User: The target is a RidA family protein from Actinomycetes: MVSTSHNPADTQPPAPGFAHATSATGSRIIHISGQVGTDASGRVVAGGLAAQTTQALLNLGRALEAAGGKAADLVSVRFYVVDWDPSKFEALGAAGAAARVHYEFPETAVTLVGVAALFTPEHLIEIEGVAVAD

The starting nanobody, numbered sequentially along its chain, is: DVQLQASGGGSVQAGGSLRLSCVASQNTSRFFILGWYRQVPGSQRERVALIILDKITYAGSVEGRFTISRDNAKNSIYLQMNNLKPEDSAVYYCRAIAMGDYWGQGTQVTVSS

Modelled complex:
Amino acid sequence: MVSTSHNPADTQPPAPGFAHATSATGSRIIHISGQVGTDASGRVVAGGLAAQTTQALLNLGRALEAAGGKAADLVSVRFYVVDWDPSKFEALGAAGAAARVHYEFPETAVTLVGVAALFTPEHLIEIEGVAVAD
Amino acid sequence: DVQLQASGGGSVQAGGSLRLSCVASQNTSRFFILGWYRQVPGSQRERVALIILDKITYAGSVEGRFTISRDNAKNSIYLQMNNLKPEDSAVYYCRAIAMGDYWGQGTQVTVSS
């Protein structure tokens, strides 16, 4: 099921890649727990924020598939980034491009916030999502 | 979708100038990072000049010689390259980053001694 993006005509246009709101019709709501840059062996991947973001996005796609969804079913995403600074968009951009080889996520509603720490000191980013599917 | 079209490359002698242009299919005010990167064959792309929100940064090798600018009304960013050196020869790519990450097709700059 493909979501619909909604952007009020009388507000700031959203940055490319997100919408002010998304809606979808389906029989199931899929909540995806925060995903981190940990590989299948249980190791935090090397390569800093870009590598951890790539792995977290791959893990988000895998969790979505495990719930019977597809990447296109994603309607919202939240990014939690340790010590956020706008220059870190460079790493996130690179990671999104790398993950797109495997999962083509749609335009969604998005929240990005900086945090002081995540569960384990090695984690630099955590990504949660919501999807709607049948 | 966002498309970026880079232009303005060419051949010049050392000490010369070129102005690169990149036209986006959407208003450039909507992006968090706008910038120029360059790549010589066999190497990774390297950062040249970025506008991060409203702040500008340059690679040390080009600071003082290159100027990045933005004209949001024309959906464009520019790279004015002065006092060009042979080591500036590369394919130059523009990039725009928001929640998506978009690259231009590149424009060749060749600086001869």

Model: All structures and binding effects here come from computation, not from measurement.

User: What do I97A and A98G do in the binder's CDR3?

Model: Predicted binding is greatly reduced. In the parent, I97 rests against target F89 and E90, and A98 against target A15 and P16. The variant has no reliable placement, so its contacts are unknown. Trimming both side chains probably removes packing, and glycine may also loosen the loop.

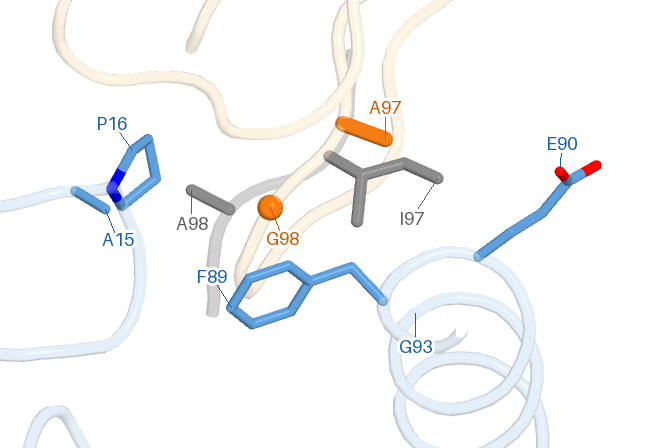
I97A and A98G near target A15, P16, F89, E90 and G93, with old side chains gray, new ones orange and target residues blue. Dashes in these pictures mark polar contacts in a single prediction; the text goes by what most predictions agree on, which may be fewer bonds.

User: What about I33Q with M99K?

Model: This step ranks far lower, and its bound position is uncertain. The parent's I33, in CDR1, meets target F89 and E90, while M99, in CDR3, lies among target G17, F18, F79 and V110. Polar or charged groups likely suit these largely hydrophobic surroundings poorly, though the two effects cannot be separated.

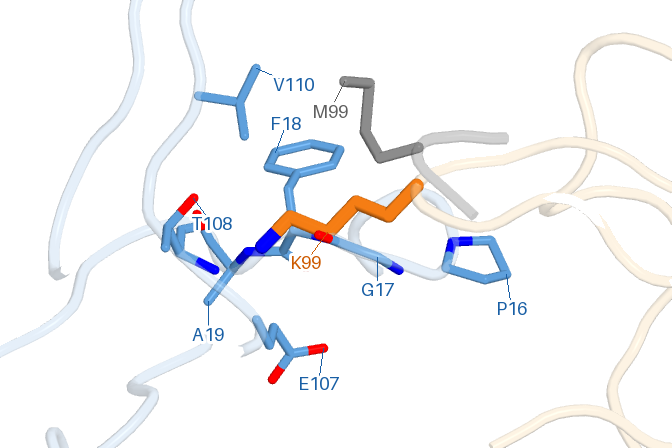
M99K laid onto the parent's pose, with target P16, G17, F18, A19, E107, T108 and V110.

User: And I33V alone?

Model: Predicted binding is essentially unchanged. The shorter valine keeps target F89 but lets go of E90. Nearby, binder I97 loses target F89, while binder M99 gains packing against target P16. A smaller hydrophobic residue seems tolerable here, but the starting design remains the parent.

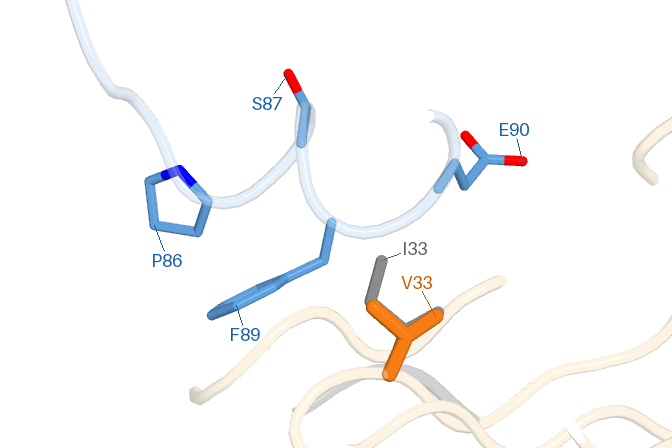
I33V beside target P86, S87, F89 and E90.

User: How do R30S and F31A fare in CDR1?

Model: They bring a predicted loss. R30 hydrogen-bonds to the backbone of target P14, and both R30 and F31 lean on target P16. S30 instead bonds to the backbone of target P13 and touches A15, while A31 makes no lasting contact. Binder R47 gains packing against target E90, but uncovering the proline ring of P16 plausibly costs more.

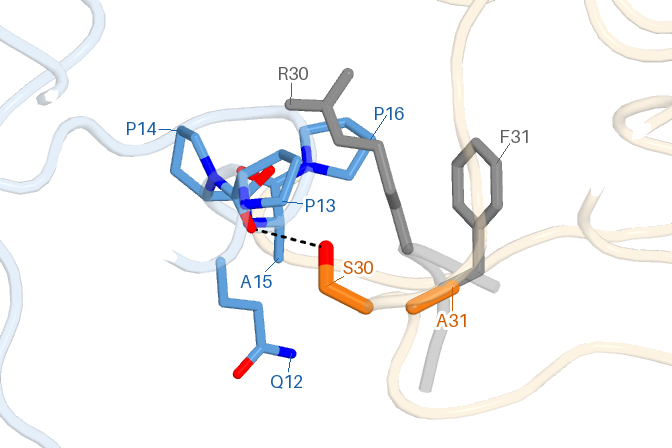
R30S and F31A along the target loop from Q12 to P16.

User: What happens with R30Y and A98V?

Model: The design ranks far lower, with no dependable bound structure. Tyrosine removes the arginine that bonds to target P14, and valine adds branching where A98 sits against target A15 and P16. Either a lost hydrogen bond or crowding of this loop could be responsible.

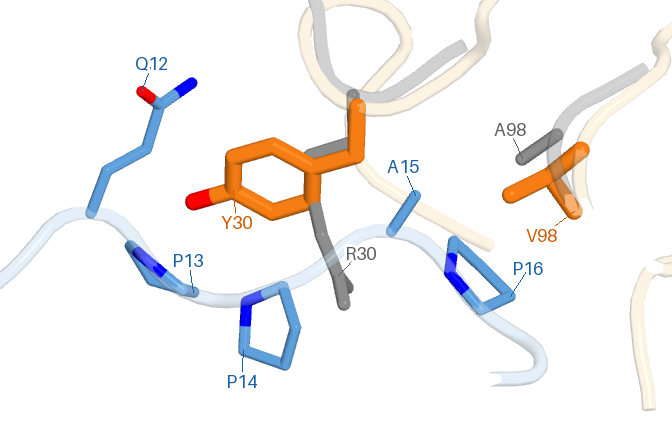
R30Y and A98V beside target residues Q12 to P16.

User: Does I33L with L53I make a difference?

Model: It ranks about level with the parent and is not kept. L33 holds target E90 but loses F89, while I53, in CDR2, meets target P86 just as leucine does. Binder I97 also picks up target G93. Both sites appear to accept a reshaped aliphatic side chain.

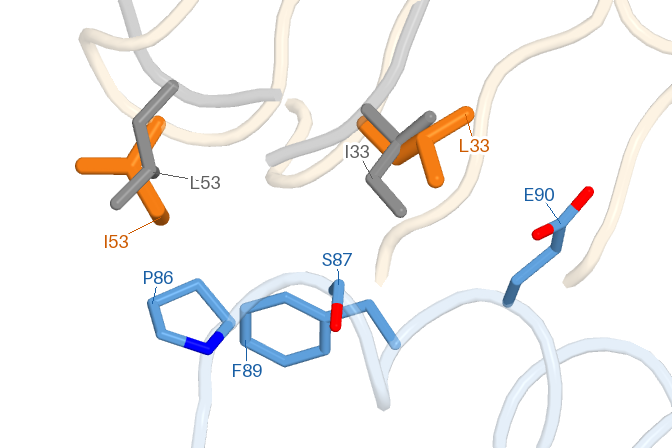
I33L and L53I with target P86, S87, F89 and E90.

User: What do Q26I and M99F give?

Model: Predicted binding is improved, and this becomes the parent. In CDR1, Q26 only grazes target P16, whereas I26 packs against it. F99 preserves methionine's backbone hydrogen bond with P16 and its contacts with target G17, F18, F79 and V110, and also reaches F89. An aromatic ring plausibly suits this phenylalanine-rich patch, as isoleucine suits proline, but neither change can take sole credit.

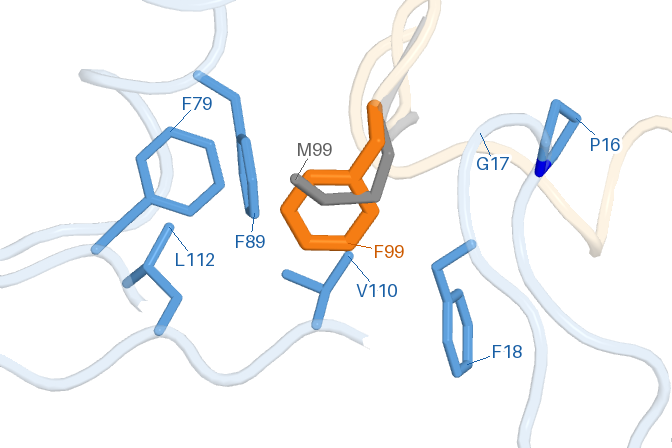
M99F among target P16, G17, F18, F79, F89, V110 and L112.

User: How about F32W and D101Y?

Model: There is a large predicted loss. The parent's F32, in CDR1, spans target A15 and F89. D101, in CDR3, lies against target G93 and hydrogen-bonds to the backbone of A94. The variant cannot be placed reliably, so it is only an inference that the bigger rings lack room.

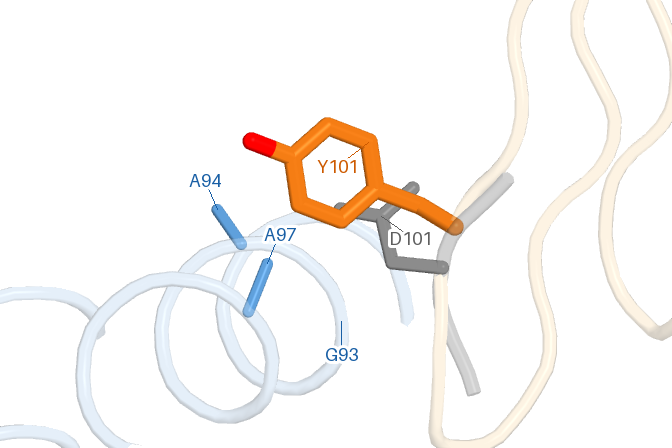
D101Y near target G93, A94 and A97.

User: Suppose I26Q is combined with S29F?

Model: That ranks lower. Restoring glutamine leaves only a glancing contact with target P16, although binder R30 gains packing there. F29 in CDR1, like the serine before it, finds no stable partner on the target. This fits a useful role for I26, though F29 may carry its own cost.

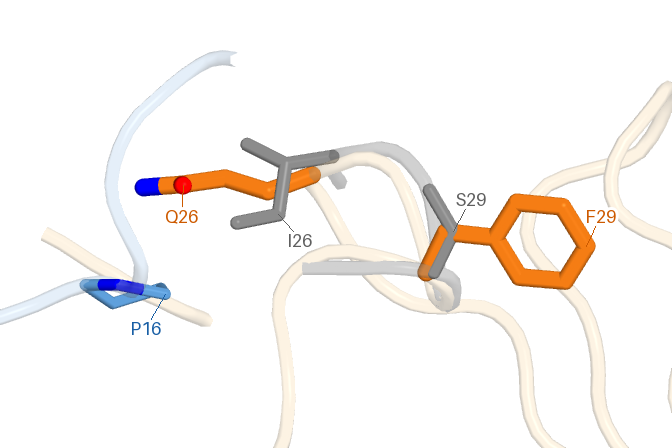
I26Q and S29F with target P16.

User: What is the effect of I97W?

Model: Predicted binding is sharply reduced. I97 fits against F89 and E90 on the target helix, and with tryptophan no trustworthy arrangement emerges. The indole ring is probably too bulky for that space.

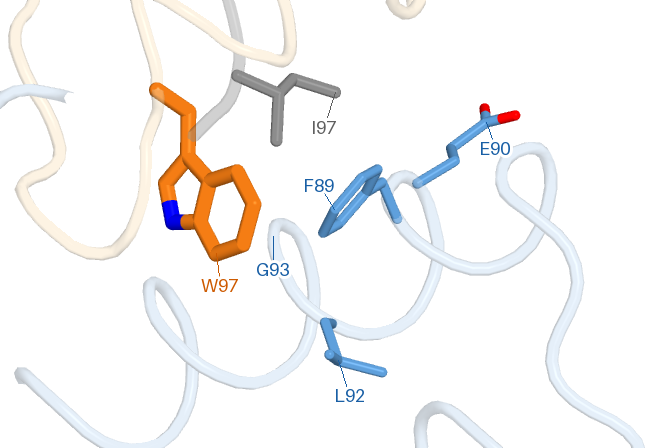
I97W beside target F89, E90, L92 and G93.

User: And I33V together with L53T?

Model: The pair ranks lower. In this parent, I33 contacts target S87, F89 and E90, whereas V33 merely brushes P86 and F89. T53 still meets target P86, but binder Y37 and F99 lose packing against target E90 and F89, respectively. Since I33V alone is neutral in the starting design, the cause may be the more polar threonine, the combined shrinkage or the different parent.

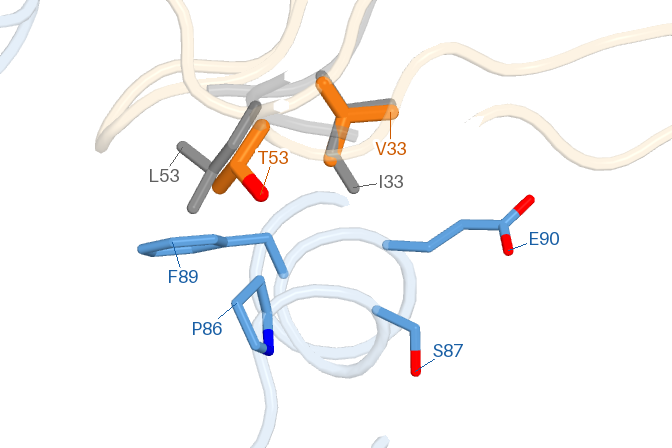
I33V and L53T near target P86, S87, F89 and E90.

User: What does L53I do by itself?

Model: Predicted binding is about the same, and the parent keeps L53. Both residues sit against target P86, which suggests that the exact branching of this hydrophobic side chain matters little.

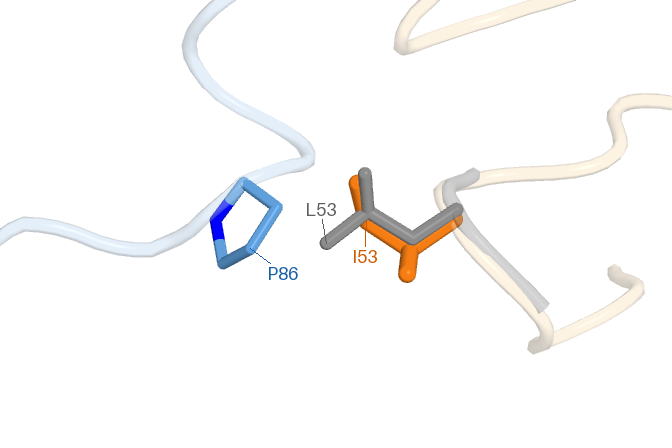
L53I next to target P86.

User: How does L53D with Y102F compare?

Model: It gives a predicted loss. D53 gives up leucine's contact with target P86, while F102, in CDR3, touches target P16 as tyrosine does. Aspartate is the likelier cause, since a carboxylate is a poor partner for a proline ring, but this step does not isolate it.

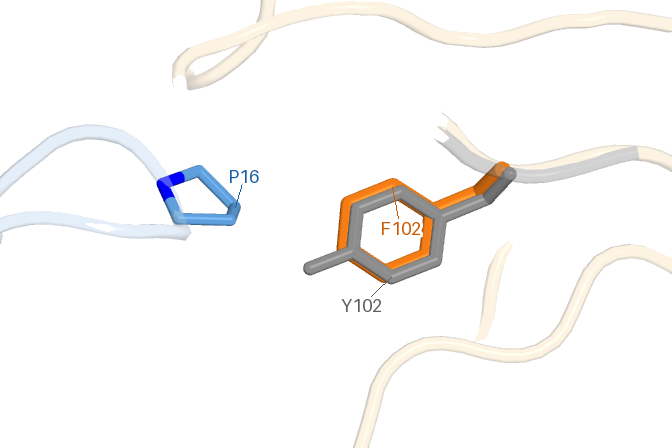
Y102F next to target P16.

User: What comes of I52P and F99W?

Model: The variant ranks far lower. I52, in CDR2, covers target P86 and S87, and proline holds neither. W99 retains the contacts of F99 and adds target L112. Lost packing or a distorted CDR2 backbone may explain the drop, although tryptophan could also fit poorly despite its longer reach.

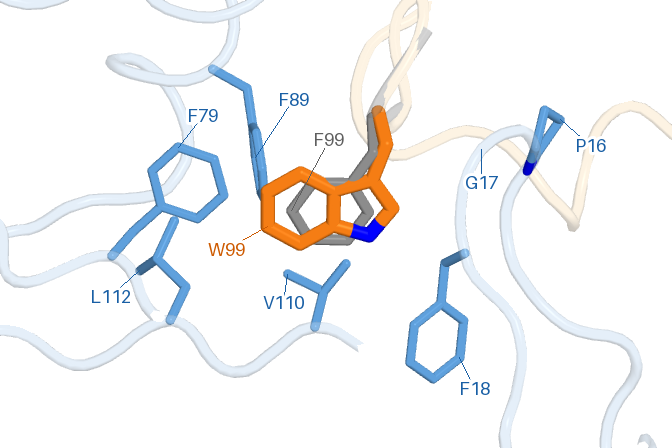
F99W among target P16, G17, F18, F79, F89, V110 and L112.

User: What about F32Y with I97V?

Model: This is a predicted gain, and both changes enter the parent. Y32 spans target A15 and F89 as phenylalanine does. V97 keeps target F89 but releases E90, and binder F99 now reaches target L112. The smaller valine may let CDR3 settle differently, but the contacts do not show which change helps.

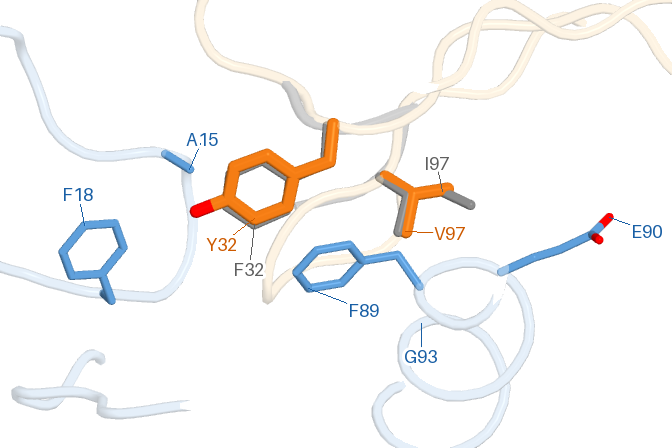
F32Y and I97V with target A15, F18, F89, E90 and G93.

User: How does A98S fare?

Model: Predicted binding is effectively unchanged, so A98 stays. Serine keeps the contacts with target A15 and P16 and adds a hydrogen bond to the P16 backbone. That bond may only repay the cost of taking the hydroxyl out of water.

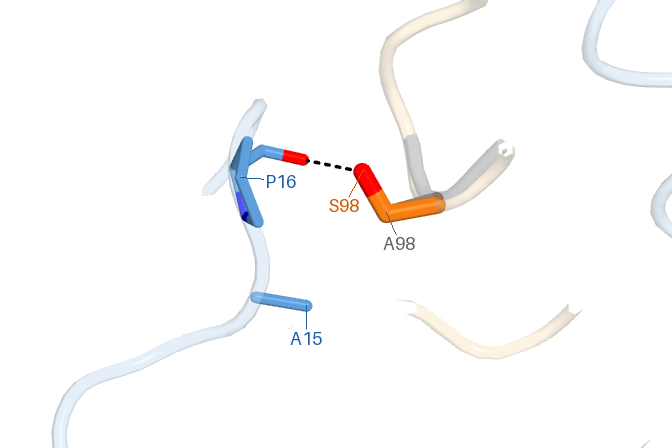
A98S beside target A15 and P16.

User: And G100S, in CDR3?

Model: It ranks higher and becomes the parent. G100 shares a backbone hydrogen bond with target P16, whereas S100 lightly touches G93, G96 and A97 on the target helix. Binder D101 gains a backbone bond with target G93. Meanwhile, binder A98 leaves target A15 and P16, and F99 loses its bond to P16. CDR3 seems to shift toward the helix, perhaps because serine is less flexible, though the contacts alone do not explain the gain.

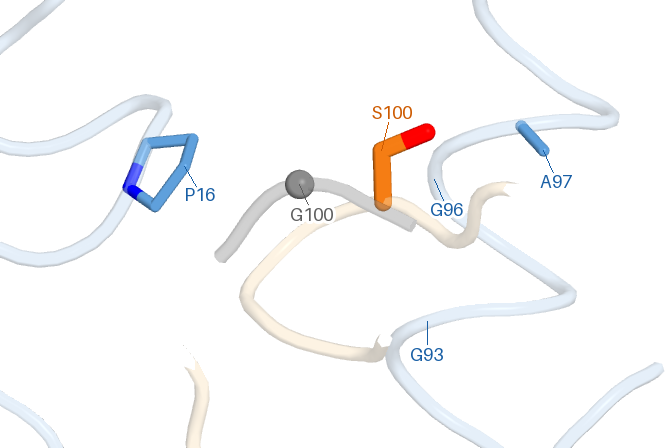
G100S with target P16, G93, G96 and A97.

User: What happens with F99L and S100G?

Model: Predicted binding is greatly reduced. L99 keeps target F18 and V110 and regains G17 and the P16 backbone bond, but loses F79 and F89. G100 leaves the target helix and just skims P16. Binder A98 returns to P16, and D101 trades its bond with target G93 for one with A94. Undoing G100S probably explains part of the loss, and poorer coverage of the aromatic patch may explain the rest.

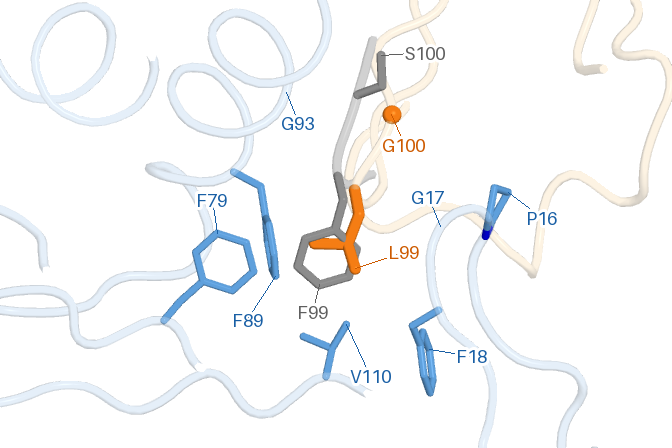
F99L and S100G among target P16, G17, F18, F79, F89, G93 and V110.

User: Which design ranks highest overall?

Model: The one carrying Q26I, F32Y, I97V, M99F and G100S, which ranks far above the start and has a confidently predicted interface.

Its sequence is: DVQLQASGGGSVQAGGSLRLSCVASINTSRFYILGWYRQVPGSQRERVALIILDKITYAGSVEGRFTISRDNAKNSIYLQMNNLKPEDSAVYYCRAVAFSDYWGQGTQVTVSS

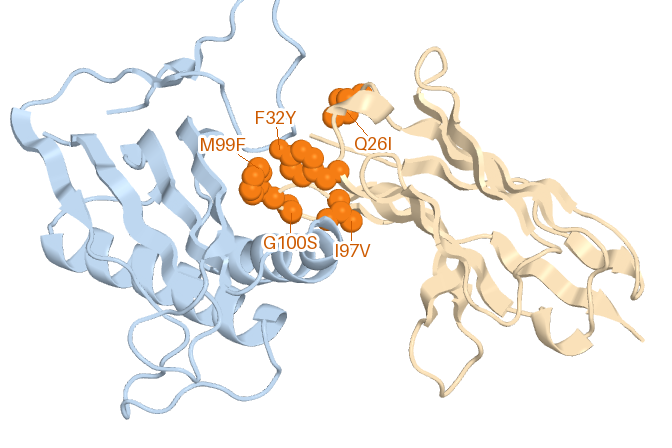
The whole final complex, with the target pale blue, the binder pale orange and side chains that differ from the start as orange spheres.

User: What does this target want from a binder?

Model: The predictions favor phenylalanine at binder position 99, against the hydrophobic patch of target F18, F79, F89 and V110. Binder Y32, I33 and V97 also surround F89, suggesting a single aromatic ring at 32 and modest aliphatic side chains at 33 and 97.

The target's prolines appear to prefer nonpolar cover: binder I26 and F31 on P16, and I52 with leucine or isoleucine at 53 on P86.

Polar contacts complete the modelled interface. Target E90 forms salt bridges with binder R47 and R95 and a hydrogen bond with Y37, though no step changes those residues. Binder R30 and D101 bond to the target backbone at P14 and G93. Serine is favored over glycine at binder position 100, and either alanine or serine suits 98.

The predictions argue against tryptophan at binder position 97. Less certainly, because the changes come in pairs, they disfavor charge at 53 or 99, glutamine at 33, proline at 52, leucine at 99, extra bulk at 32, 98 or 101, and stripping down 30 and 31 or 97 and 98.